Design review of a nanobody against a TACK group lipoate–protein ligase

The target was a lipoate–protein ligase from the TACK group of archaea, or possibly a single domain of it. Its sequence was: MKVIRSKAGKTLEIRLELDGNLIKEVEISGDFMVFPSDAIEELERKLKGRALGEHEGVVREVLRKAELVGITEDDIIDAIWDVAGS

The binder was a 122-residue nanobody (VHH), which started as: QVQLVESGGGSVQAGGSLRLSCAASGSVTRIRNVGWYRQAPGKQRELVAAIPGPTITYYADFVKGRFTISRDNAKNTVYLQMNSLKPEDTAVYYCKALVLLSGSGGLYGWYWGQGTQVTVSS

The two are predicted to dock like this:
Amino acid sequence: MKVIRSKAGKTLEIRLELDGNLIKEVEISGDFMVFPSDAIEELERKLKGRALGEHEGVVREVLRKAELVGITEDDIIDAIWDVAGS
Amino acid sequence: QVQLVESGGGSVQAGGSLRLSCAASGSVTRIRNVGWYRQAPGKQRELVAAIPGPTITYYADFVKGRFTISRDNAKNTVYLQMNSLKPEDTAVYYCKALVLLSGSGGLYGWYWGQGTQVTVSS
Repeated sequence: MKVIRSKAGKTLEIRLELDGNLIKEVEISGDFMVFPSDAIEELERKLKGRALGEHEGVVREVLRKAELVGITEDDIIDAIWDVAGS
Repeated sequence: QVQLVESGGGSVQAGGSLRLSCAASGSVTRIRNVGWYRQAPGKQRELVAAIPGPTITYYADFVKGRFTISRDNAKNTVYLQMNSLKPEDTAVYYCKALVLLSGSGGLYGWYWGQGTQVTVSS
């Protein structure tokens, strides 16, 4: 688990479990806002079973229809990379 | 200030090889979480390969088996060995890295390089 702070001062917390290079579990939370409110839950579900690296495309696909306030898609993509390399 | 500088690009005939380098300069203690991306004219930038930590590598399906990412920690440099090049590999190649800043007490920042052109002719 790692807490990352965005340029806007919002927090982003990633909890990541890998099996080899596959994402077994991911939790994405923080004090940012997202609309619709279930977009992050959908993202977490769609990341399960994907290889690390594929998460870039999944994040952009799922969140294209959503609005993020306080963080960006790149913040989430980069945070997953950061946690994975810890 | 930190700068990532790509080198090793150029022109080569199909079937040839190139070795790209990405060197970090400035207030850098080390690099981590390095990826190579590419962008061909009219296309979106795409991930080619990544080495996020010491035991994990990622290669996009289109390049697996032909390219090898590696790192030399003593030189704060990451390499992309590109073999069996095809015309569709023609693009500007960028590195992106998470960099530990010197004198920062453990502060990291994400940086992009300026890019290096790779051109593969048939």

Residues are numbered sequentially along each chain, with no antibody numbering scheme. The site on the target included a helical stretch where Trp81 lay among the acidic Asp78 and Asp82 and the small Ala84 and Gly85, with Ser86 just beyond. It also took in the helical Glu56, the strand residue Leu18, and the loop residues Gly20, Asn21, Leu52 and Gly53.

No experiment stands behind these structures or outcomes; all are predictions. Each mutant was made from the running best, initially the starting design, and compared with it.

The first mutant combined Tyr58Asp in CDR2 with Lys96Arg in CDR3. Tyr58 had rested against the target's Leu52 and Gly53, and Lys96 had formed a salt bridge with its Asp78. In the prediction, the pair appeared to compromise binding severely. No reliable pose emerged, so the cause was uncertain, though a carboxylate would be a poor partner for a leucine.

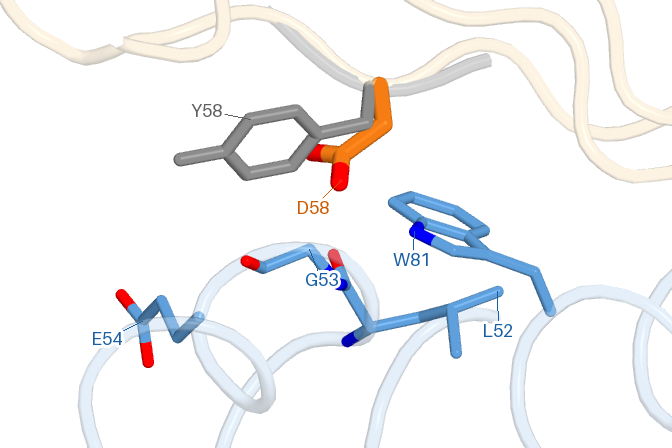
Tyr58Asp overlaid on the earlier pose near target Leu52, Gly53, Glu54 and Trp81, with the old side chain gray, the new one orange and target residues blue. Throughout, dashed lines are the polar contacts of just the one model drawn; some don't hold up in repeat predictions, and the text doesn't count them.

Arg32Ala in CDR1 came with Thr55Asp in CDR2. Arg32 had made a salt bridge to target Asp82 and a hydrogen bond to its backbone, while lying near the like charge of target Lys2. Thr55 had no lasting contact. With these changes, the modelled binder held the target far less firmly. Neither new residue engaged the target, which suggested that the arginine's grip was missed.

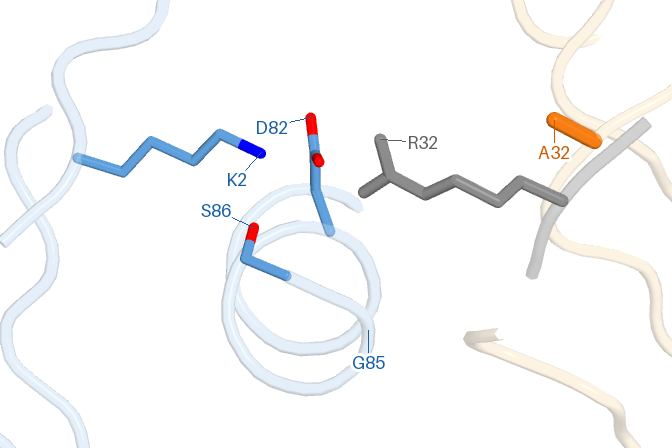
Arg32Ala beside target Lys2, Asp82, Gly85 and Ser86.

Arg32Lys and Tyr58His replaced the binder's partners for target Asp82 and for the target's Leu52–Gly53 loop. The model expected binding to fall steeply, and it could not place the binder with confidence. Keeping a positive charge at one position and a ring at the other was apparently not enough.

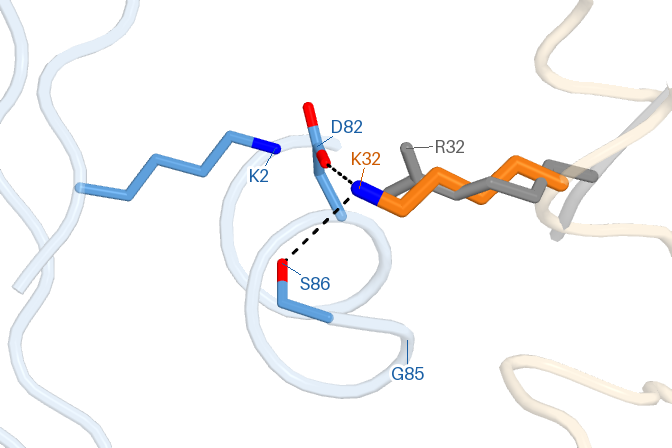
Arg32Lys with target Lys2, Asp82, Gly85 and Ser86.

Arg32Pro changed the same partner of target Asp82, while Ile56Gln changed a CDR2 residue that had only grazed target Leu18, Leu52 and Ala84. The computed result was a large regression from the running best, with no dependable pose. Proline cannot form a salt bridge and might have distorted CDR1, but its effect could not be separated from the glutamine's.

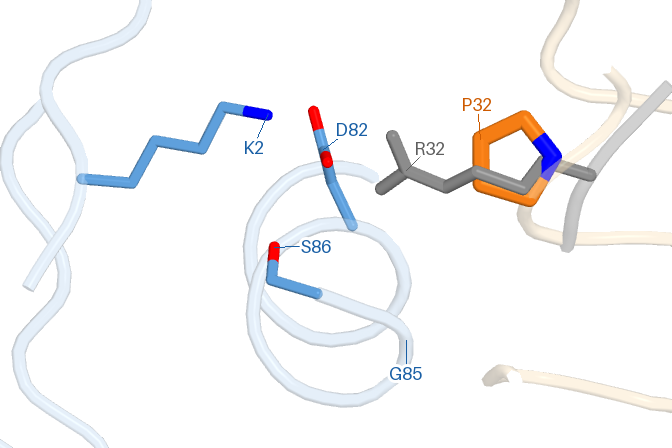
Arg32Pro overlaid on the earlier pose, near target Lys2, Asp82, Gly85 and Ser86.

Arg32Tyr was paired with Gly53Leu in the binder's CDR2. The arginine had bonded to target Asp82, and the glycine had just brushed target Gly85. Together the changes were predicted to destabilize the complex greatly. The binder's position was unresolved, leaving lost charge and crowding at the former glycine as possible causes.

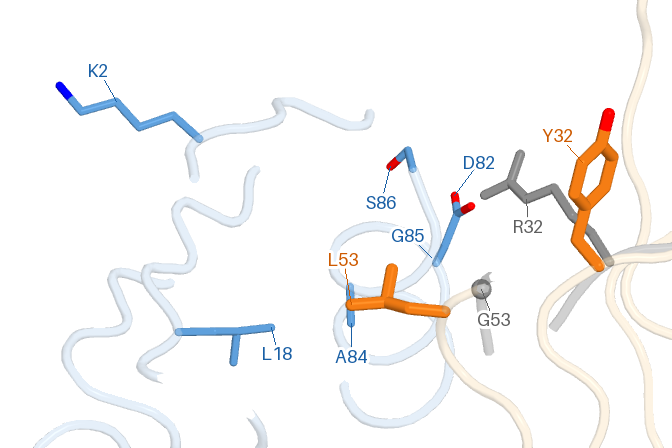
Arg32Tyr and Gly53Leu among target Lys2, Leu18, Asp82, Ala84, Gly85 and Ser86.

Arg32Lys was then combined with Tyr58Met, again altering the residues that met target Asp82 and the Leu52–Gly53 loop. This mutant was expected to show weaker binding than the running best. Lys32 kept the salt bridge but lacked the backbone hydrogen bond, and Met58 lay against target Asn21, Leu52 and Trp81. The loss was milder than when histidine accompanied the same lysine, hinting that a flexible nonpolar chain suited this patch better than a polar ring.

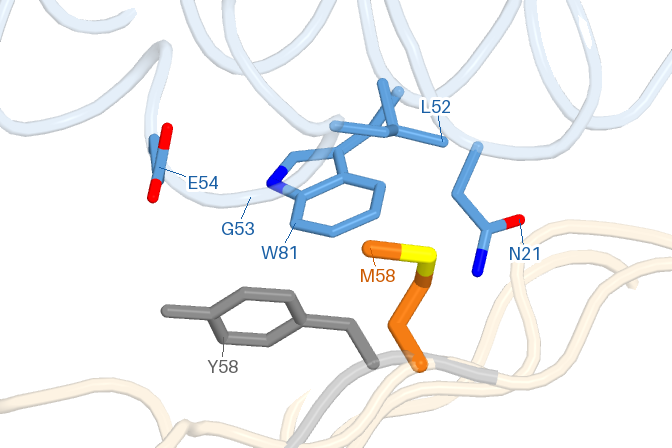
Tyr58Met beside target Asn21, Leu52, Gly53, Glu54 and Trp81.

Asn33Tyr in CDR1 came with Leu98Pro in CDR3. Asn33 had hydrogen-bonded to the backbone of target Trp81, and Leu98 had leaned on target Asp82. As modelled, the pair appeared to compromise binding. Tyr33 touched Trp81 and hydrogen-bonded to it, but Pro98 made no stable contact, and the binder's Trp110 came away from Trp81. Lost CDR3 packing may have outweighed anything the tyrosine offered.

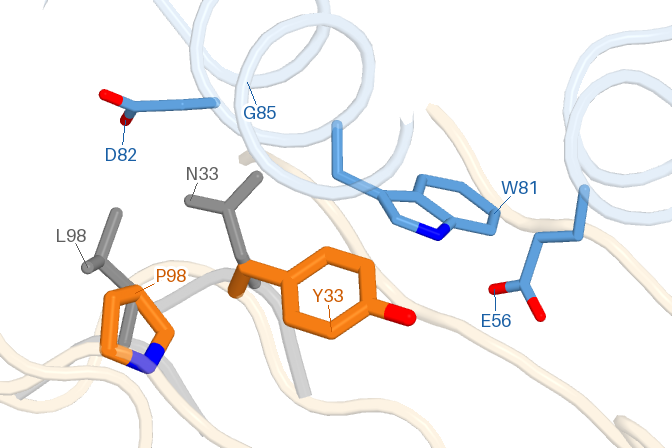
Asn33Tyr and Leu98Pro with target Glu56, Trp81, Asp82 and Gly85.

Asn33Glu and Tyr58Leu replaced the asparagine at the backbone of target Trp81 and the tyrosine on target Leu52 and Gly53. With them, the binder was predicted to hold the target much less firmly. There was no trustworthy pose to inspect, but a glutamate near the target's acidic helix could well have been repelled.

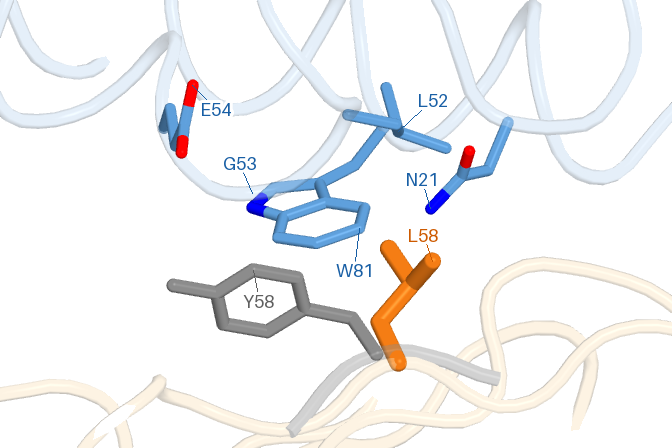
Tyr58Leu overlaid on the earlier pose, near target Asn21, Leu52, Gly53, Glu54 and Trp81.

Gly53Glu and Tyr58Gly both fell in the binder's CDR2, where the glycine had skimmed target Gly85 and the tyrosine had covered the target's Leu52–Gly53 loop. The model expected binding to fall sharply and found no convincing arrangement. Removing the side chain at 58 presumably cost packing, and the added acid may have suited the site poorly.

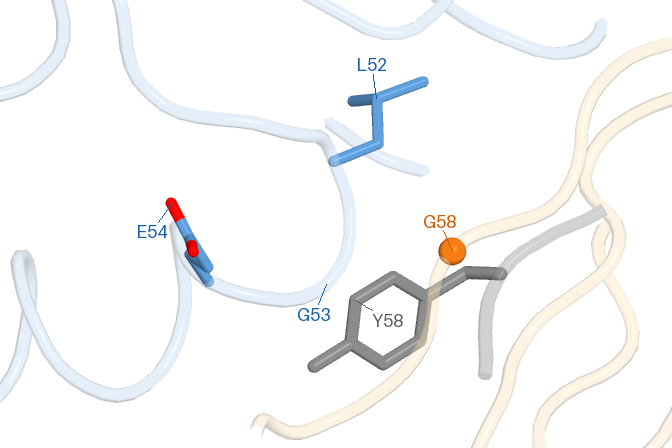
Tyr58Gly beside target Leu52, Gly53 and Glu54.

Asn33Val and Pro52Val, in CDR1 and CDR2, both changed neighbours of target Trp81. The asparagine had bonded to its backbone and the proline had sat against it. The computed result was an improvement on the running best, and both changes were carried forward. Each valine packed against Trp81, and Val52 also reached target Ala84. Elsewhere, the binder's Arg32 gained contact with target Gly85, and its Tyr58 with target Glu54. Compact nonpolar groups around the tryptophan probably repaid the lost hydrogen bond, although neither valine was tested alone.

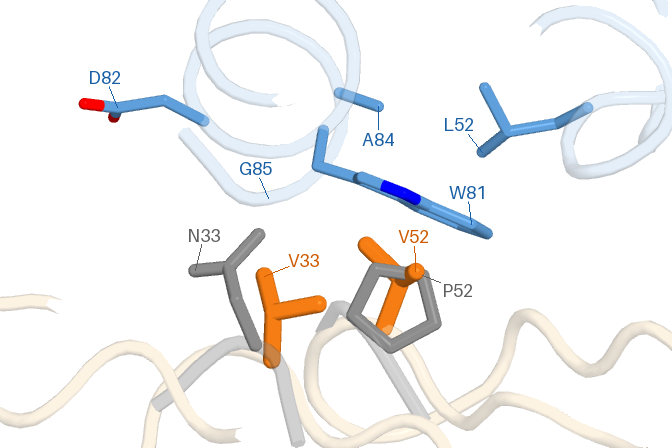
Pro52Val and Asn33Val with target Leu52, Trp81, Asp82, Ala84 and Gly85.

Thr55Asp in CDR2 and Tyr108Lys in CDR3 changed residues that had no consistent contact with the target. The pair was predicted to stabilize the complex, and this mutant became the running best. Asp55 stayed out of the interface, whereas Lys108 lay against target Asp82 and formed a salt bridge with it, despite the nearby target Lys2. The binder's Ile56 gained contact with target Asn21, while its Arg32 lost the Asp82 bridge and the touch on target Gly85. The new charge pair seemed the likelier source of the gain, though an indirect effect of Asp55 remained possible.

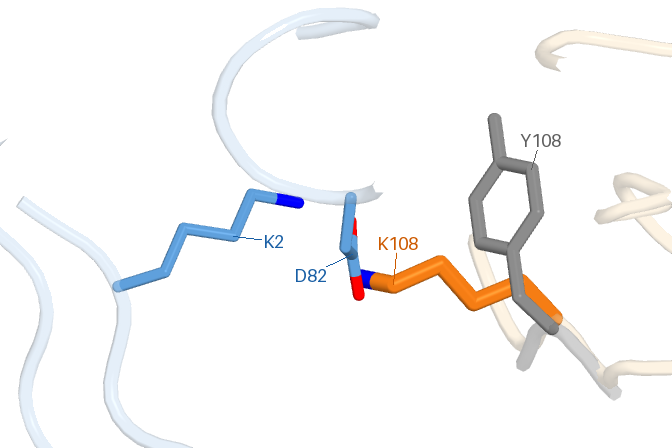
Tyr108Lys beside target Lys2 and Asp82.

Tyr58Trp was combined with Leu98Ser. Tyr58 had by now covered target Leu52, Gly53 and Glu54, and Leu98 still rested on target Asp82. The mutant was expected to bind far more weakly than the running best. Trp58 kept the tyrosine's partners. The binder's Ser98, Trp110 and Arg32 all hydrogen-bonded to Asp82, and Arg32 regained its salt bridge, but Lys108 lost its hold there. The added polar bonds may have been a poor exchange for the leucine's packing and the lysine's pairing, or the larger ring may have carried its own cost.

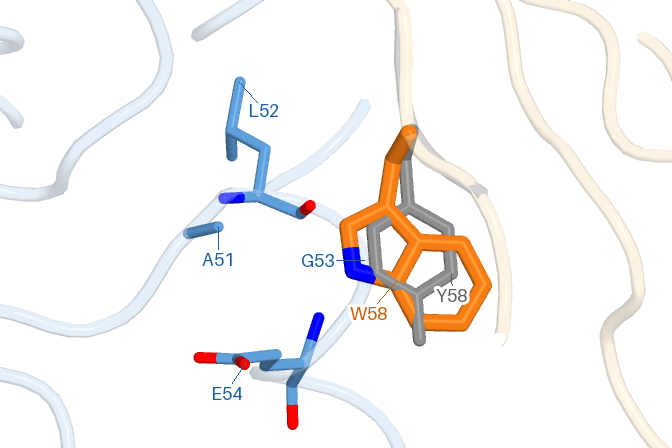
Tyr58Trp with target Ala51, Leu52, Gly53 and Glu54.

Thr57Ile and Tyr58Ile changed adjacent CDR2 residues. The threonine had scarcely reached target Asn21, and the tyrosine had lain along target Leu52, Gly53 and Glu54. In the prediction the pair appeared to boost binding, and both changes were kept. Ile57 made no persistent contact, while Ile58 settled against target Asn21 and Leu52. The binder's Arg32 recovered its bridge to target Asp82 and lay on Gly85 and Ser86, although binder Leu47 and Ile56 eased off target Glu56 and Asn21, respectively. A branched aliphatic chain may have fitted well beside Leu52, but the gain could also have come from Ile57 or the resettled arginine.

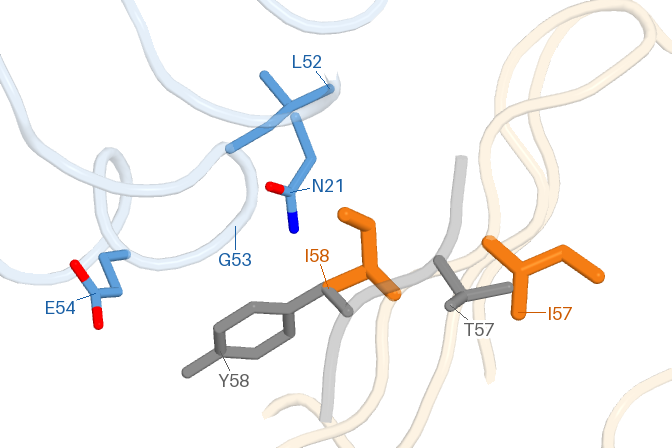
Tyr58Ile and Thr57Ile near target Asn21, Leu52, Gly53 and Glu54.

Ile58Leu came with Trp110Lys in CDR3. Ile58 had touched target Asn21 and Leu52, and Trp110 had lain across target Asp78 and Trp81. With these changes, the modelled binder held the target far less firmly. Leu58 kept the isoleucine's partners and added Trp81, while Lys110 formed a salt bridge with Asp78 but did not reach Trp81. The binder's Arg32 also traded packing for hydrogen bonds. Losing the broad aromatic surface at 110 seemed the likelier cause, and the new charge pair did not rescue the mutant.

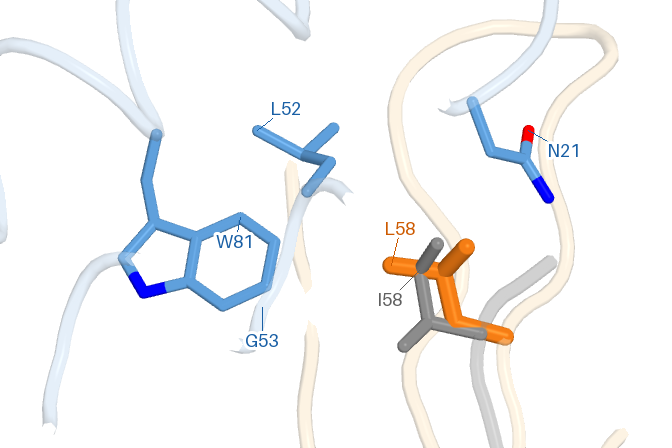
Ile58Leu beside target Asn21, Leu52, Gly53 and Trp81.

Val33Tyr and Ile56Leu replaced a valine that sat on target Trp81 and an isoleucine in glancing contact with target Leu18, Gly20, Asn21, Leu52 and Ala84. The model expected binding to fall. Tyr33 still met Trp81 and Leu56 remained peripheral, but binder Arg32 left target Gly85 and Ser86, and binder Leu47 left target Gly53. Both mutants containing Tyr33 had now lost ground, so the ring may have been too bulky there.

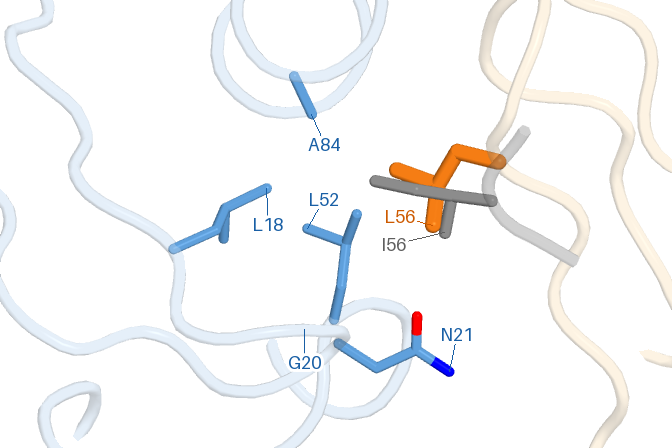
Ile56Leu among target Leu18, Gly20, Asn21, Leu52 and Ala84.

Val33Asn and Lys108Tyr restored the starting residues in place of the valine on target Trp81 and the lysine paired with target Asp82. The computed result was a large regression from the running best. Asn33 regained its backbone hydrogen bond, and Tyr108 again made no lasting contact. Since the binder still carried Val52 and Asp55, this suggested that Val33, Lys108 or both had contributed to the earlier gains.

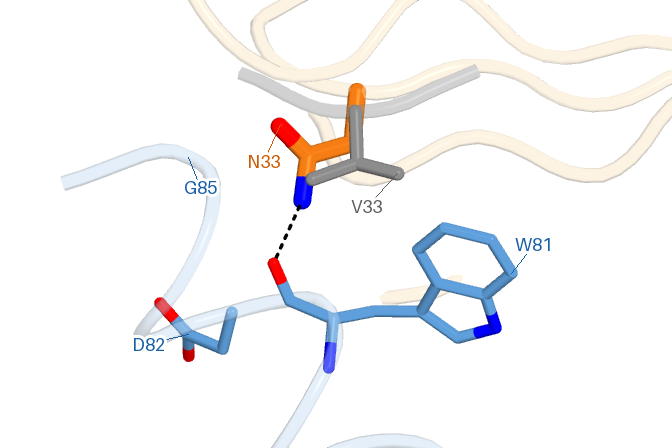
Val33Asn with target Trp81, Asp82 and Gly85.

Arg32Leu and Lys108Leu replaced the binder's salt-bridge partners for target Asp82, of which the arginine had also lain on target Gly85 and Ser86. The pair was predicted to destabilize the complex. Leu32 only grazed Gly85, and Leu108 made faint contact with target Lys2 and Asp82. Nonpolar chains apparently could not stand in for long, positively charged ones beside this acid.

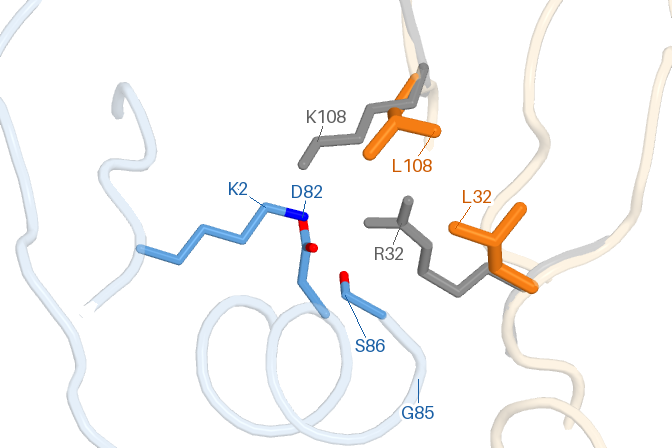
Arg32Leu and Lys108Leu near target Lys2, Asp82, Gly85 and Ser86.

Ala50Glu in CDR2 was paired with Lys108His. Ala50 had sat against target Trp81, and Lys108 had bridged to target Asp82. This mutant was expected to show much weaker binding than the running best, and its pose could not be established. A larger, charged residue may not have fitted beside the tryptophan, and a mostly neutral histidine would be a weak substitute for lysine.

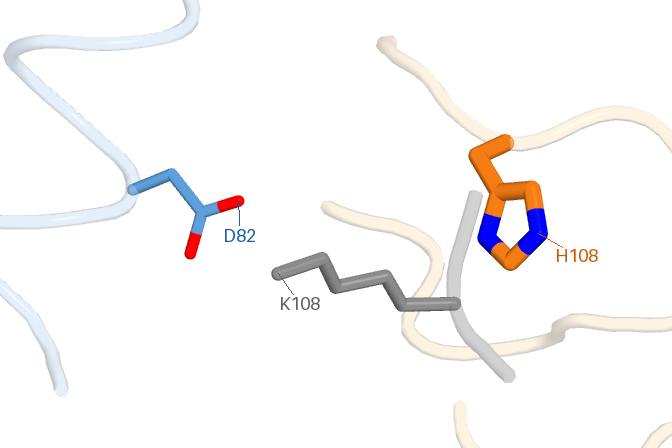
Lys108His overlaid on the earlier pose, beside target Asp82.

Ile56Gln and Ile58Val changed the isoleucine that skimmed the target around Gly20 and the one seated on target Asn21 and Leu52. As modelled, the pair appeared to compromise binding. Gln56 hydrogen-bonded to Asn21 and the backbone of Gly20, but the shorter Val58 reached only Leu52, and binder Arg32 slipped off target Gly85 and Ser86. Hydrogen bonds at the rim compete with water, so they probably did not repay the lost packing.

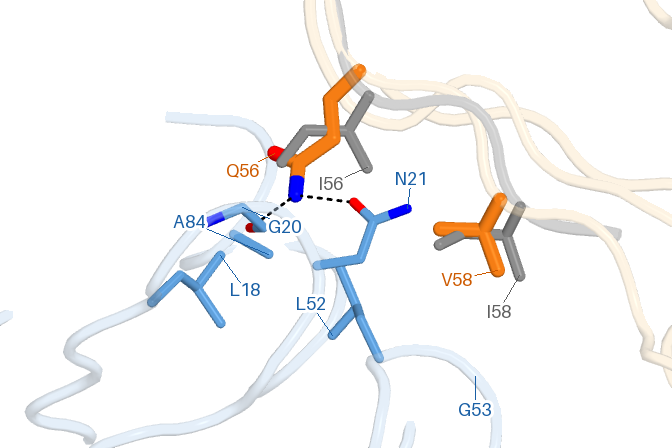
Ile56Gln and Ile58Val among target Leu18, Gly20, Asn21, Leu52, Gly53 and Ala84.

The best design overall carried Asn33Val, Pro52Val, Thr55Asp, Thr57Ile, Tyr58Ile and Tyr108Lys. It was predicted to bind far better than the starting design, and its interface was modelled with confidence. Its sequence was: QVQLVESGGGSVQAGGSLRLSCAASGSVTRIRVVGWYRQAPGKQRELVAAIVGPDIIIYADFVKGRFTISRDNAKNTVYLQMNSLKPEDTAVYYCKALVLLSGSGGLKGWYWGQGTQVTVSS

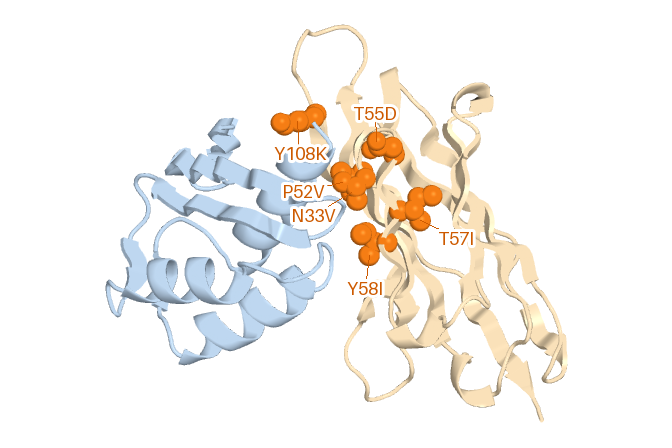
The whole final complex, with the target pale blue, the binder pale orange and the side chains that differ from the start as orange spheres.

The predictions favored a binder that enclosed target Trp81 in nonpolar side chains: compact valines at 33 and 52, a small Ala50, the framework Leu47 and the broad ring of Trp110. Around that centre they favored positive charges facing the target's acids, with binder Arg32 and Lys108 at Asp82 and binder Lys96 at Asp78. The binder's Leu98 added packing on target Asp82, and its Ile58 covered target Asn21 and Leu52. Its framework Tyr37 hydrogen-bonded to target Glu56 but, like Leu47, was never varied, and its Asp55 and Ile57 had no direct role that the contacts could explain.

The predictions went against every mutant that replaced the binder's Arg32, Lys96, Leu98, Lys108 or Trp110, put an acid at 33, 50, 53 or 58, or put tyrosine at 33. They also repeatedly disfavored designs that gained polar bonds while giving up packing. Because all changes came in pairs, these preferences were better supported as an overall pattern than at any single position.